# Side-chain substitutions in a minibinder designed against a RusA family endodeoxyribonuclease

The target was a RusA family crossover junction endodeoxyribonuclease from Actinomycetes.

Target sequence: MASVSALPKSITVWVPGRPETQGSTRCFTPQGSRKPVIVHDNRRLEAWRTAVTFVVKHAAHKVRWDTPLDEPVEVVAEFYLQPPKRPRFELPAVKPDLDKLQRAIGDALGNGILKDDSRIVHWDVWKRYGTEPGVKLTLTRLTQKGANE

Starting binder sequence: QEEEDEEEEEEFEEQLRLFMQMFKMLEETDEEEADELAEEIRELYRLAEDNPREFYRRAREVLRRYRRR

Co-folded model of the target and the binder:
């Protein structure tokens, strides 16, 4: 059994599922109504963010990090989308927008993993095709102190 | 110690498997039902940490309710 005197500085996880975008709130006028109703068409987004939080929080606790982290961190995110039958390019230069995918991850990490997503000082993000949809996330603590210091 | 860590890992993997089944159902569910299923998934996330016994009861109920038939 390894010593816990020096905790890992990074965790890497796979979050399966179709990545969702953090987008605008949709405004919708129900049939037969003259007043628009704000509908959160982002319930799929909520489920996706929940999955991200669940997986990352488990990994952080498994390595005994004290969450929420209140320190500078780096996030590397590689989003994998399913390719169409005939992709135009090897890389997905299509919707969903990468910056909106990134935002959903930031919001998910701000829910119990980080004190606030403002602790993220560096992002490295990619959008790629893959056989299974999901995101590979690496969260790295950038503080130089050891766990038992 | 080792047995406790293994049990915790097995519980996490089982919970994740149930979530993945529900996400798969969400992809296949009609738009109107998808809103309700997504909310159920969000509540289950909270229960997974707070009350695992209730989590499993509700997760199985959700899977039964939204299975394609």

All structures and outcomes described here were predicted computationally, and none was tested in the laboratory.

## 1. F12Y/Y45A

F12Y/Y45A scored above the starting design and became the running best. In binder helix 1, F12 had rested against target F54, V55 and H58, whereas Y12 lay against H58 and H61 and made a backbone hydrogen bond with H58. In helix 2, Y45A reduced packing with target T50, T53 and F54 to slight contact with T50 and F54. The binder shifted, adding contacts from its E13, L16 and F19 to target K62, H58 and T50, respectively. Removing bulk may have allowed this reseating, but neither substitution was isolated.

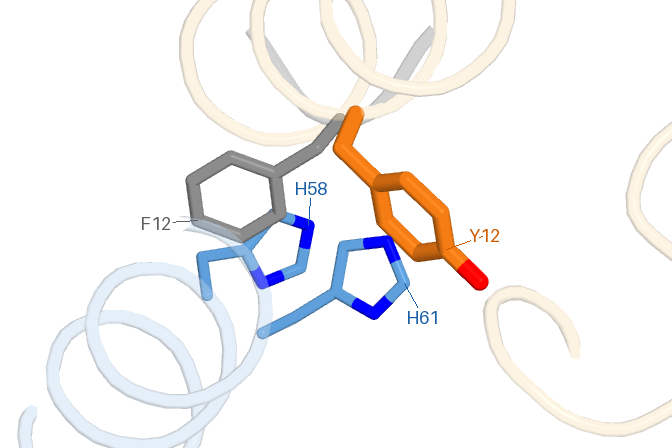
F12Y beside target H58 and H61, with the old binder overlaid on the new pose (old side chain gray, new one orange, target residues blue). Only one of the repeated predictions is pictured each time, with dashes for its possible hydrogen bonds; the description keeps to bonds found in a majority of the models.

## 2. A38D/A48W

A38D/A48W was strongly disfavored by the calculation. Both helix 2 alanines had touched the target, A38 at R43 and A48 at F54, and the variant could not be placed reliably. Tryptophan may have been too large for the space beside F54, although the aspartate could also have contributed.

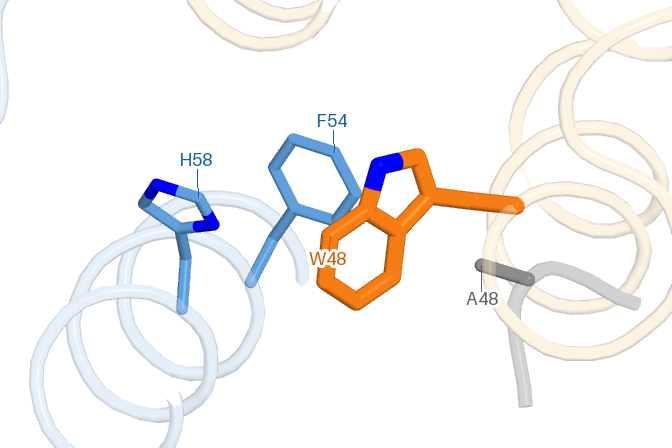
A48W with target F54 and H58.

## 3. E31L/E49I

The predicted effect of E31L/E49I was strongly negative. In helix 2, E31 and E49 had formed salt bridges with target R44 and K57, respectively. No dependable complex emerged, plausibly because hydrophobic side chains could not balance these positive charges.

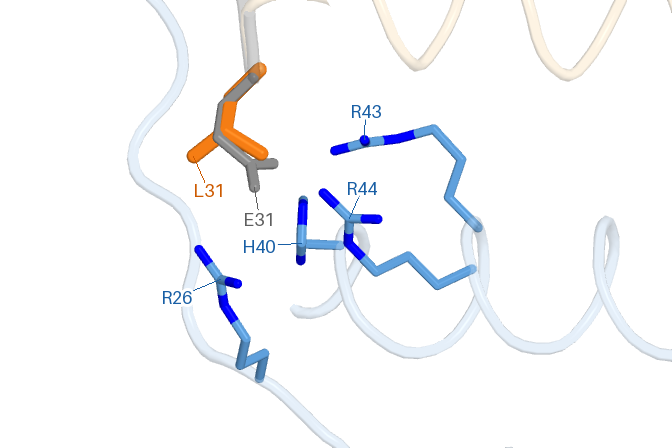
E31L overlaid on the earlier pose, near target R26, H40, R43 and R44.

## 4. L16I

L16I was far less likely to bind, by the model, than the running best. L16 in helix 1 had nestled against target F54, V55 and H58, while the variant's position was uncertain. Isoleucine is equally large and similarly hydrophobic, so its branching next to the backbone probably suited this site or the helix poorly.

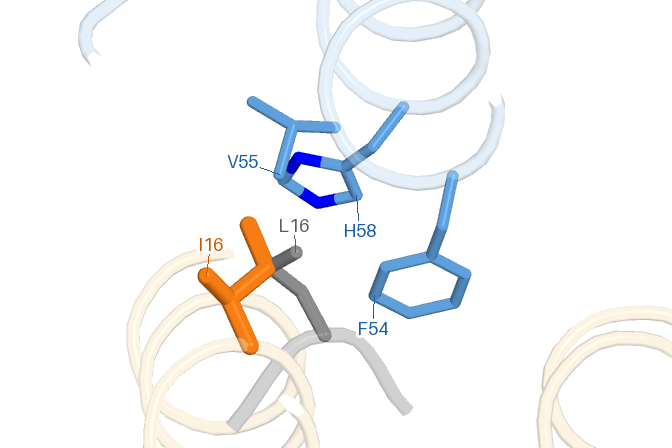
L16I with target F54, V55 and H58.

## 5. D35R

D35R scored below the running best. D35 in helix 2 had formed a salt bridge with target R43, and the variant lacked a well-defined binding mode. Placing an arginine opposite another arginine probably introduced repulsion.

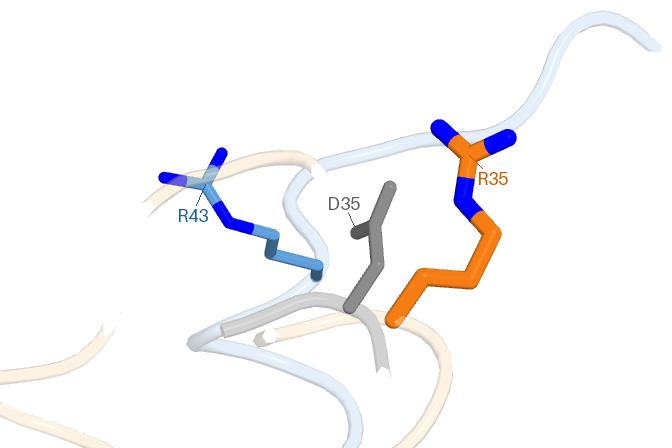
D35R beside target R43.

## 6. E13D/L16Y/L26Q/E27I

E13D/L16Y/L26Q/E27I, all in helix 1, was favored by the calculation and carried forward. D13 kept the salt bridge to target K62, and Y16 covered target F54, V55 and H58 as leucine had. Q26 remained peripheral, brushing target R44 as well as A47. Where E27 had only grazed target G17 and R18, I27 settled against P16 and G17, and binder I41 also gained contact with target A47. The added nonpolar packing was a plausible source of the gain, but the substitutions were not separated.

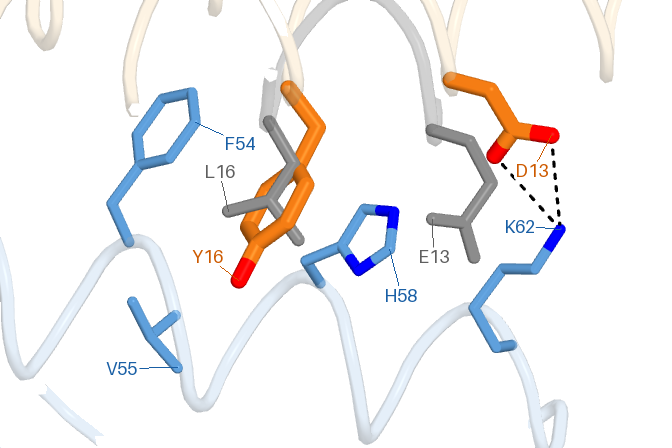
L16Y and E13D with target F54, V55, H58 and K62.

## 7. Y12R/Y16P/E31N/I41A

Y12R/Y16P/E31N/I41A scored far below the running best, and its placement was unresolved. The variant removed both binder tyrosines around target H58 and trimmed I41, which had met target A47 and T50. E31 had been only marginally in contact with target R44. Proline may also have broken helix 1, though no single cause could be assigned.

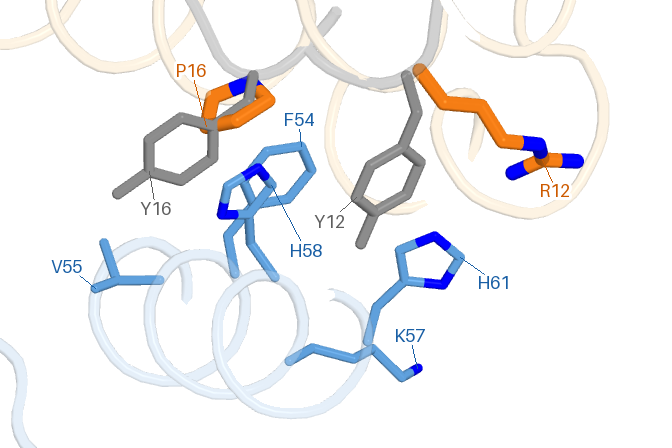
Y16P and Y12R overlaid on the earlier pose, with target F54, V55, K57, H58 and H61.

## 8. A45Y

For A45Y, which restored the starting residue, the predicted effect was negative. A45 had only skimmed target T50 and F54, whereas tyrosine lay across T50, T53 and F54 and hydrogen-bonded to the target backbone at N111. Binder D13 also gained a hydrogen bond to target H58. These added contacts did not explain the decline.

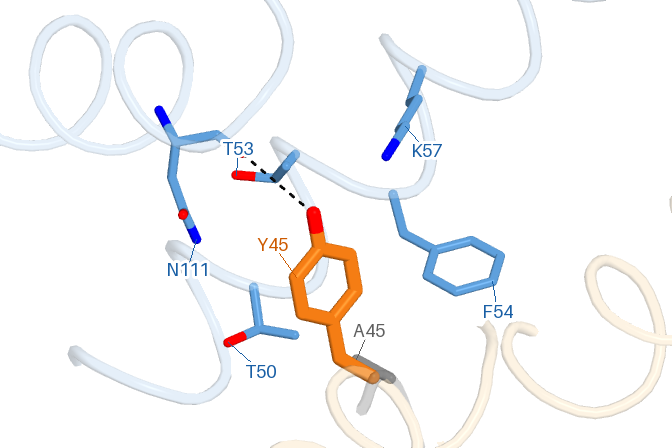
A45Y among target T50, T53, F54, K57 and N111.

## 9. F23L

F23L was more likely to bind, by the model, and became the running best. In helix 1, F23 had contacted target W48 and A51, while L23 sat between P16 and A51. Binder K24 and I27 gained packing with target P16 and P133, respectively, and binder E31 formed a salt bridge with target R44. Contacts from binder M20 to target V55 and binder A38 to target R43 were lost. The smaller side chain may have let the helix settle closer to the target's prolines.

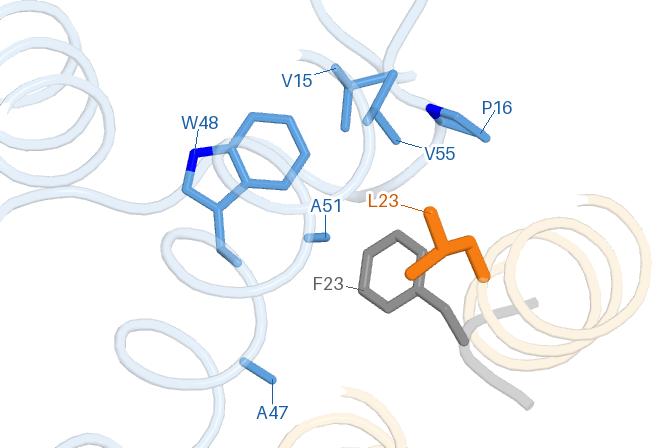
F23L with target V15, P16, A47, W48, A51 and V55.

## 10. A45Y

A45Y, now alongside L23, was disfavored by the calculation. The ring again replaced slight contact with packing against target T50, T53 and F54, this time hydrogen-bonding to target K57. However, binder A48 lost target F54, and binder D35 approached the like-charged target D41. The bulk may have nudged helix 2 out of position.

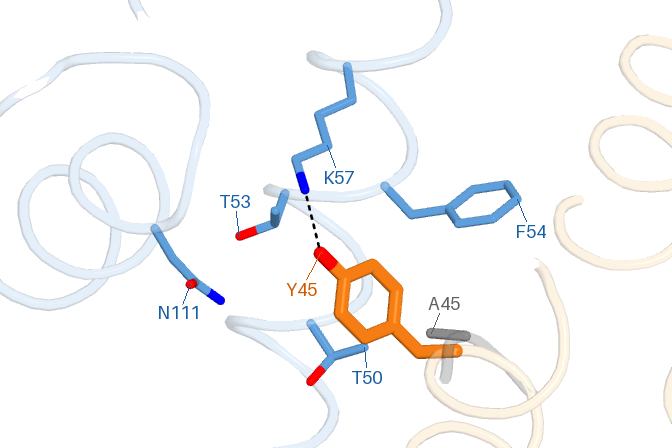
A45Y near target T50, T53, F54, K57 and N111.

## 11. E4L

E4L scored about level with the running best and was not retained. Neither side chain at this position near the binder's N-terminus touched the target consistently. A salt bridge between binder E39 and target R43 disappeared without evident cost.

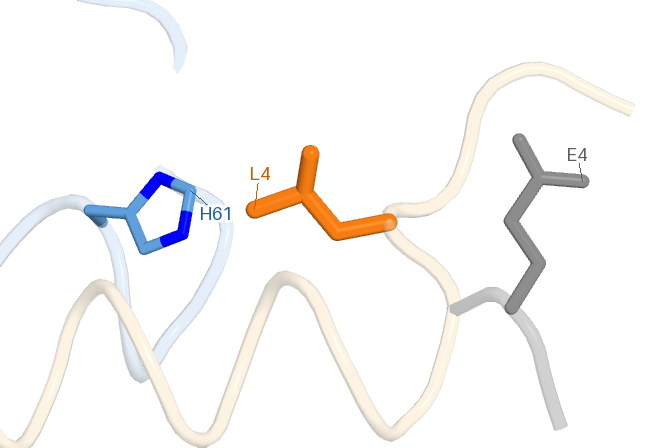
E4L with target H61, the old binder overlaid on the new pose.

## 12. F19M

The predicted effect of F19M was neutral, and the running best kept F19. This helix 1 phenylalanine had contacted target A51 and F54, whereas methionine reached only F54. A flexible hydrophobic side chain apparently sufficed in this background.

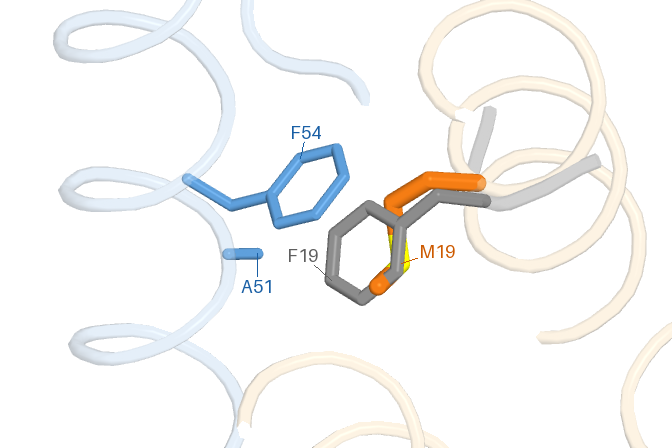
F19M with target A51 and F54.

## 13. D35A/R42V

D35A/R42V was favored by the calculation and replaced the running best. In helix 2, D35 had been paired with target R44, while A35 only brushed R43. V42 preserved the arginine's packing with target E46 and A47 but not its salt bridge to E46. Binder E31 lost a backbone hydrogen bond with target R44 and gained a salt bridge to target R18. The removed ion pairs were thus dispensable together, perhaps because exposed pairs contribute little and the smaller side chains eased the fit.

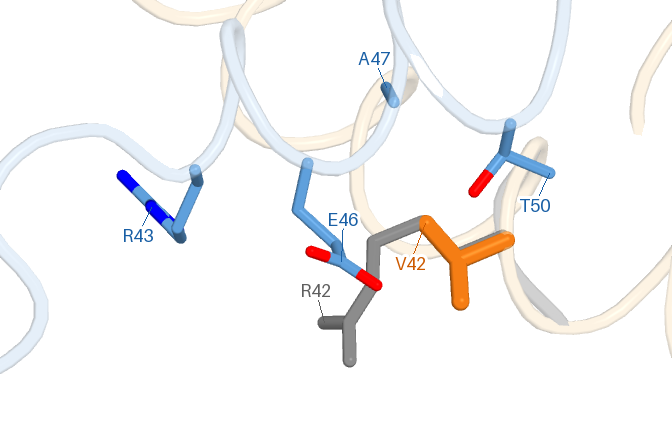
R42V with target R43, E46, A47 and T50.

## 14. F19M/V42R

F19M/V42R scored below the running best. M19 again kept target F54 but lost A51, while R42 retained packing with target E46 and A47 and restored the salt bridge to E46. Since F19M alone had been neutral earlier, arginine was the likelier cause, possibly by adding positive charge to a region rich in target arginines. It was not tested alone.

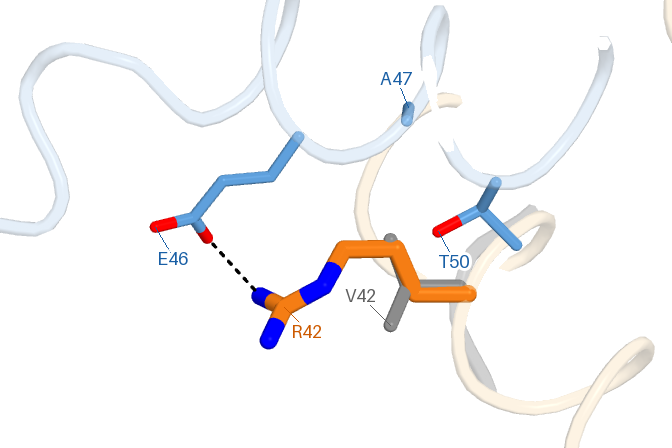
V42R with target E46, A47 and T50.

## 15. Y16H/L23S

Y16H/L23S was much less likely to bind, by the model. Y16 had rested against target V55 and H58, and L23 against target P16 and A51. Smaller, more polar residues at both helix 1 sites probably weakened the hydrophobic contact, and no reliable arrangement was found.

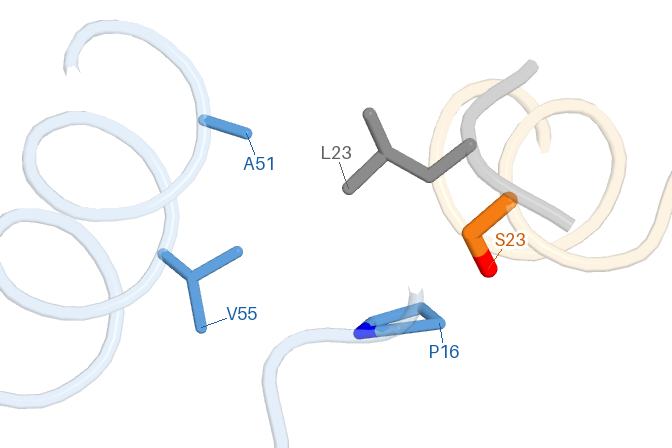
L23S overlaid on the earlier pose, with target P16, A51 and V55.

## 16. K24G/Q26L/E31V/V42F

The calculation strongly disfavored K24G/Q26L/E31V/V42F, whose position on the target remained uncertain. Binder K24 had touched target P16, Q26 had grazed target R44, E31 had bridged target R18 and R44, and V42 had met target E46 and A47. Lost charge pairing, a helix loosened by glycine and crowding by phenylalanine were all possible causes.

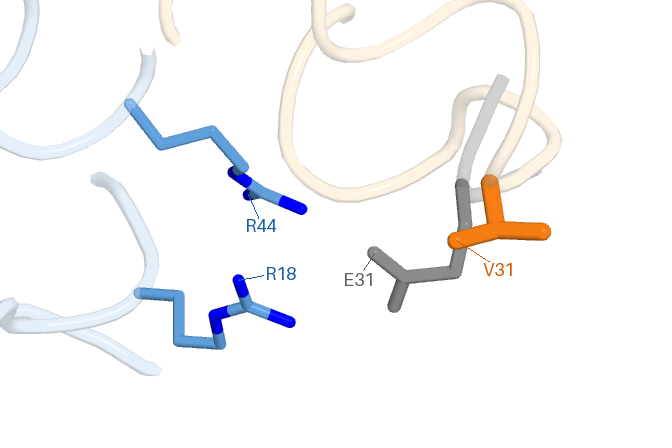
E31V overlaid on the earlier pose, with target R18 and R44.

## 17. A45Y

A45Y, in the background containing A35 and V42, had a negative predicted effect. Unlike alanine, tyrosine made full contact with target T50, T53 and F54 and hydrogen-bonded to target K57. Binder Y16 gained target F54 while binder A48 lost it. Added contact at this position again failed to help, suggesting that the ring disturbed the overall fit.

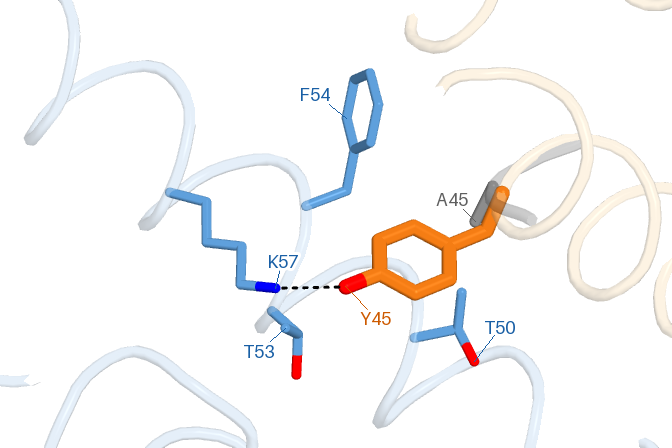
A45Y with target T50, T53, F54 and K57.

## Final design and interface preferences

The best design overall was variant 13, which carried F12Y/E13D/L16Y/F23L/L26Q/E27I/D35A/R42V/Y45A. It scored far above the starting design, and its interface was predicted with confidence.

Final binder sequence: QEEEDEEEEEEYDEQYRLFMQMLKMQIETDEEEAAELAEEIVELARLAEDNPREFYRRAREVLRRYRRR

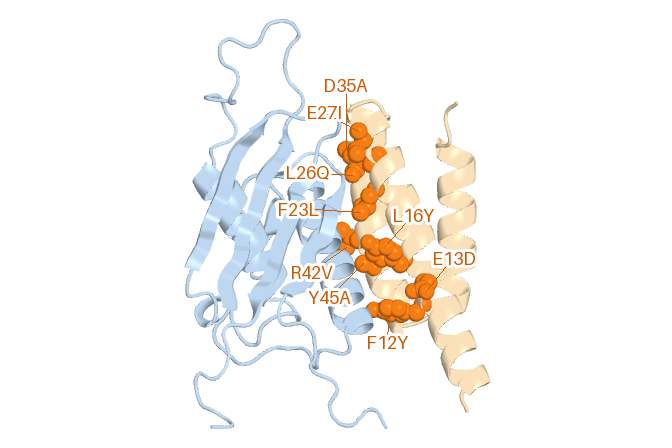
The final complex, with the target in pale blue, the binder in pale orange and side chains that differ from the start as orange spheres.

The predictions favored a largely nonpolar face on binder helix 1. Y12 and Y16 flanked target H58, F19 covered target A51 and F54, and M20, L23, K24 and I27 gathered around target P16. Leucine was preferred to phenylalanine at binder position 23. Helix 2 was best served by compact side chains, with A38 against target R43 and R44, I41 and V42 at target A47, and A45 and A48 beside target F54.

Acidic binder residues complemented the basic edges of the site: E9 and D13 at target K62, E31 at target R18 and R44, and E39 at target R43. Every variant that replaced E31 fared far worse, although each carried other substitutions.

The clearest binder substitutions to avoid were isoleucine at 16, arginine at 35 and tyrosine at 45, each disfavored on its own. Combined variants also cautioned against proline or small polar residues in the nonpolar face, and against bulky residues at binder positions 42 and 48. Overall, the predictions favored well-matched side-chain shapes over simply adding hydrogen bonds or salt bridges.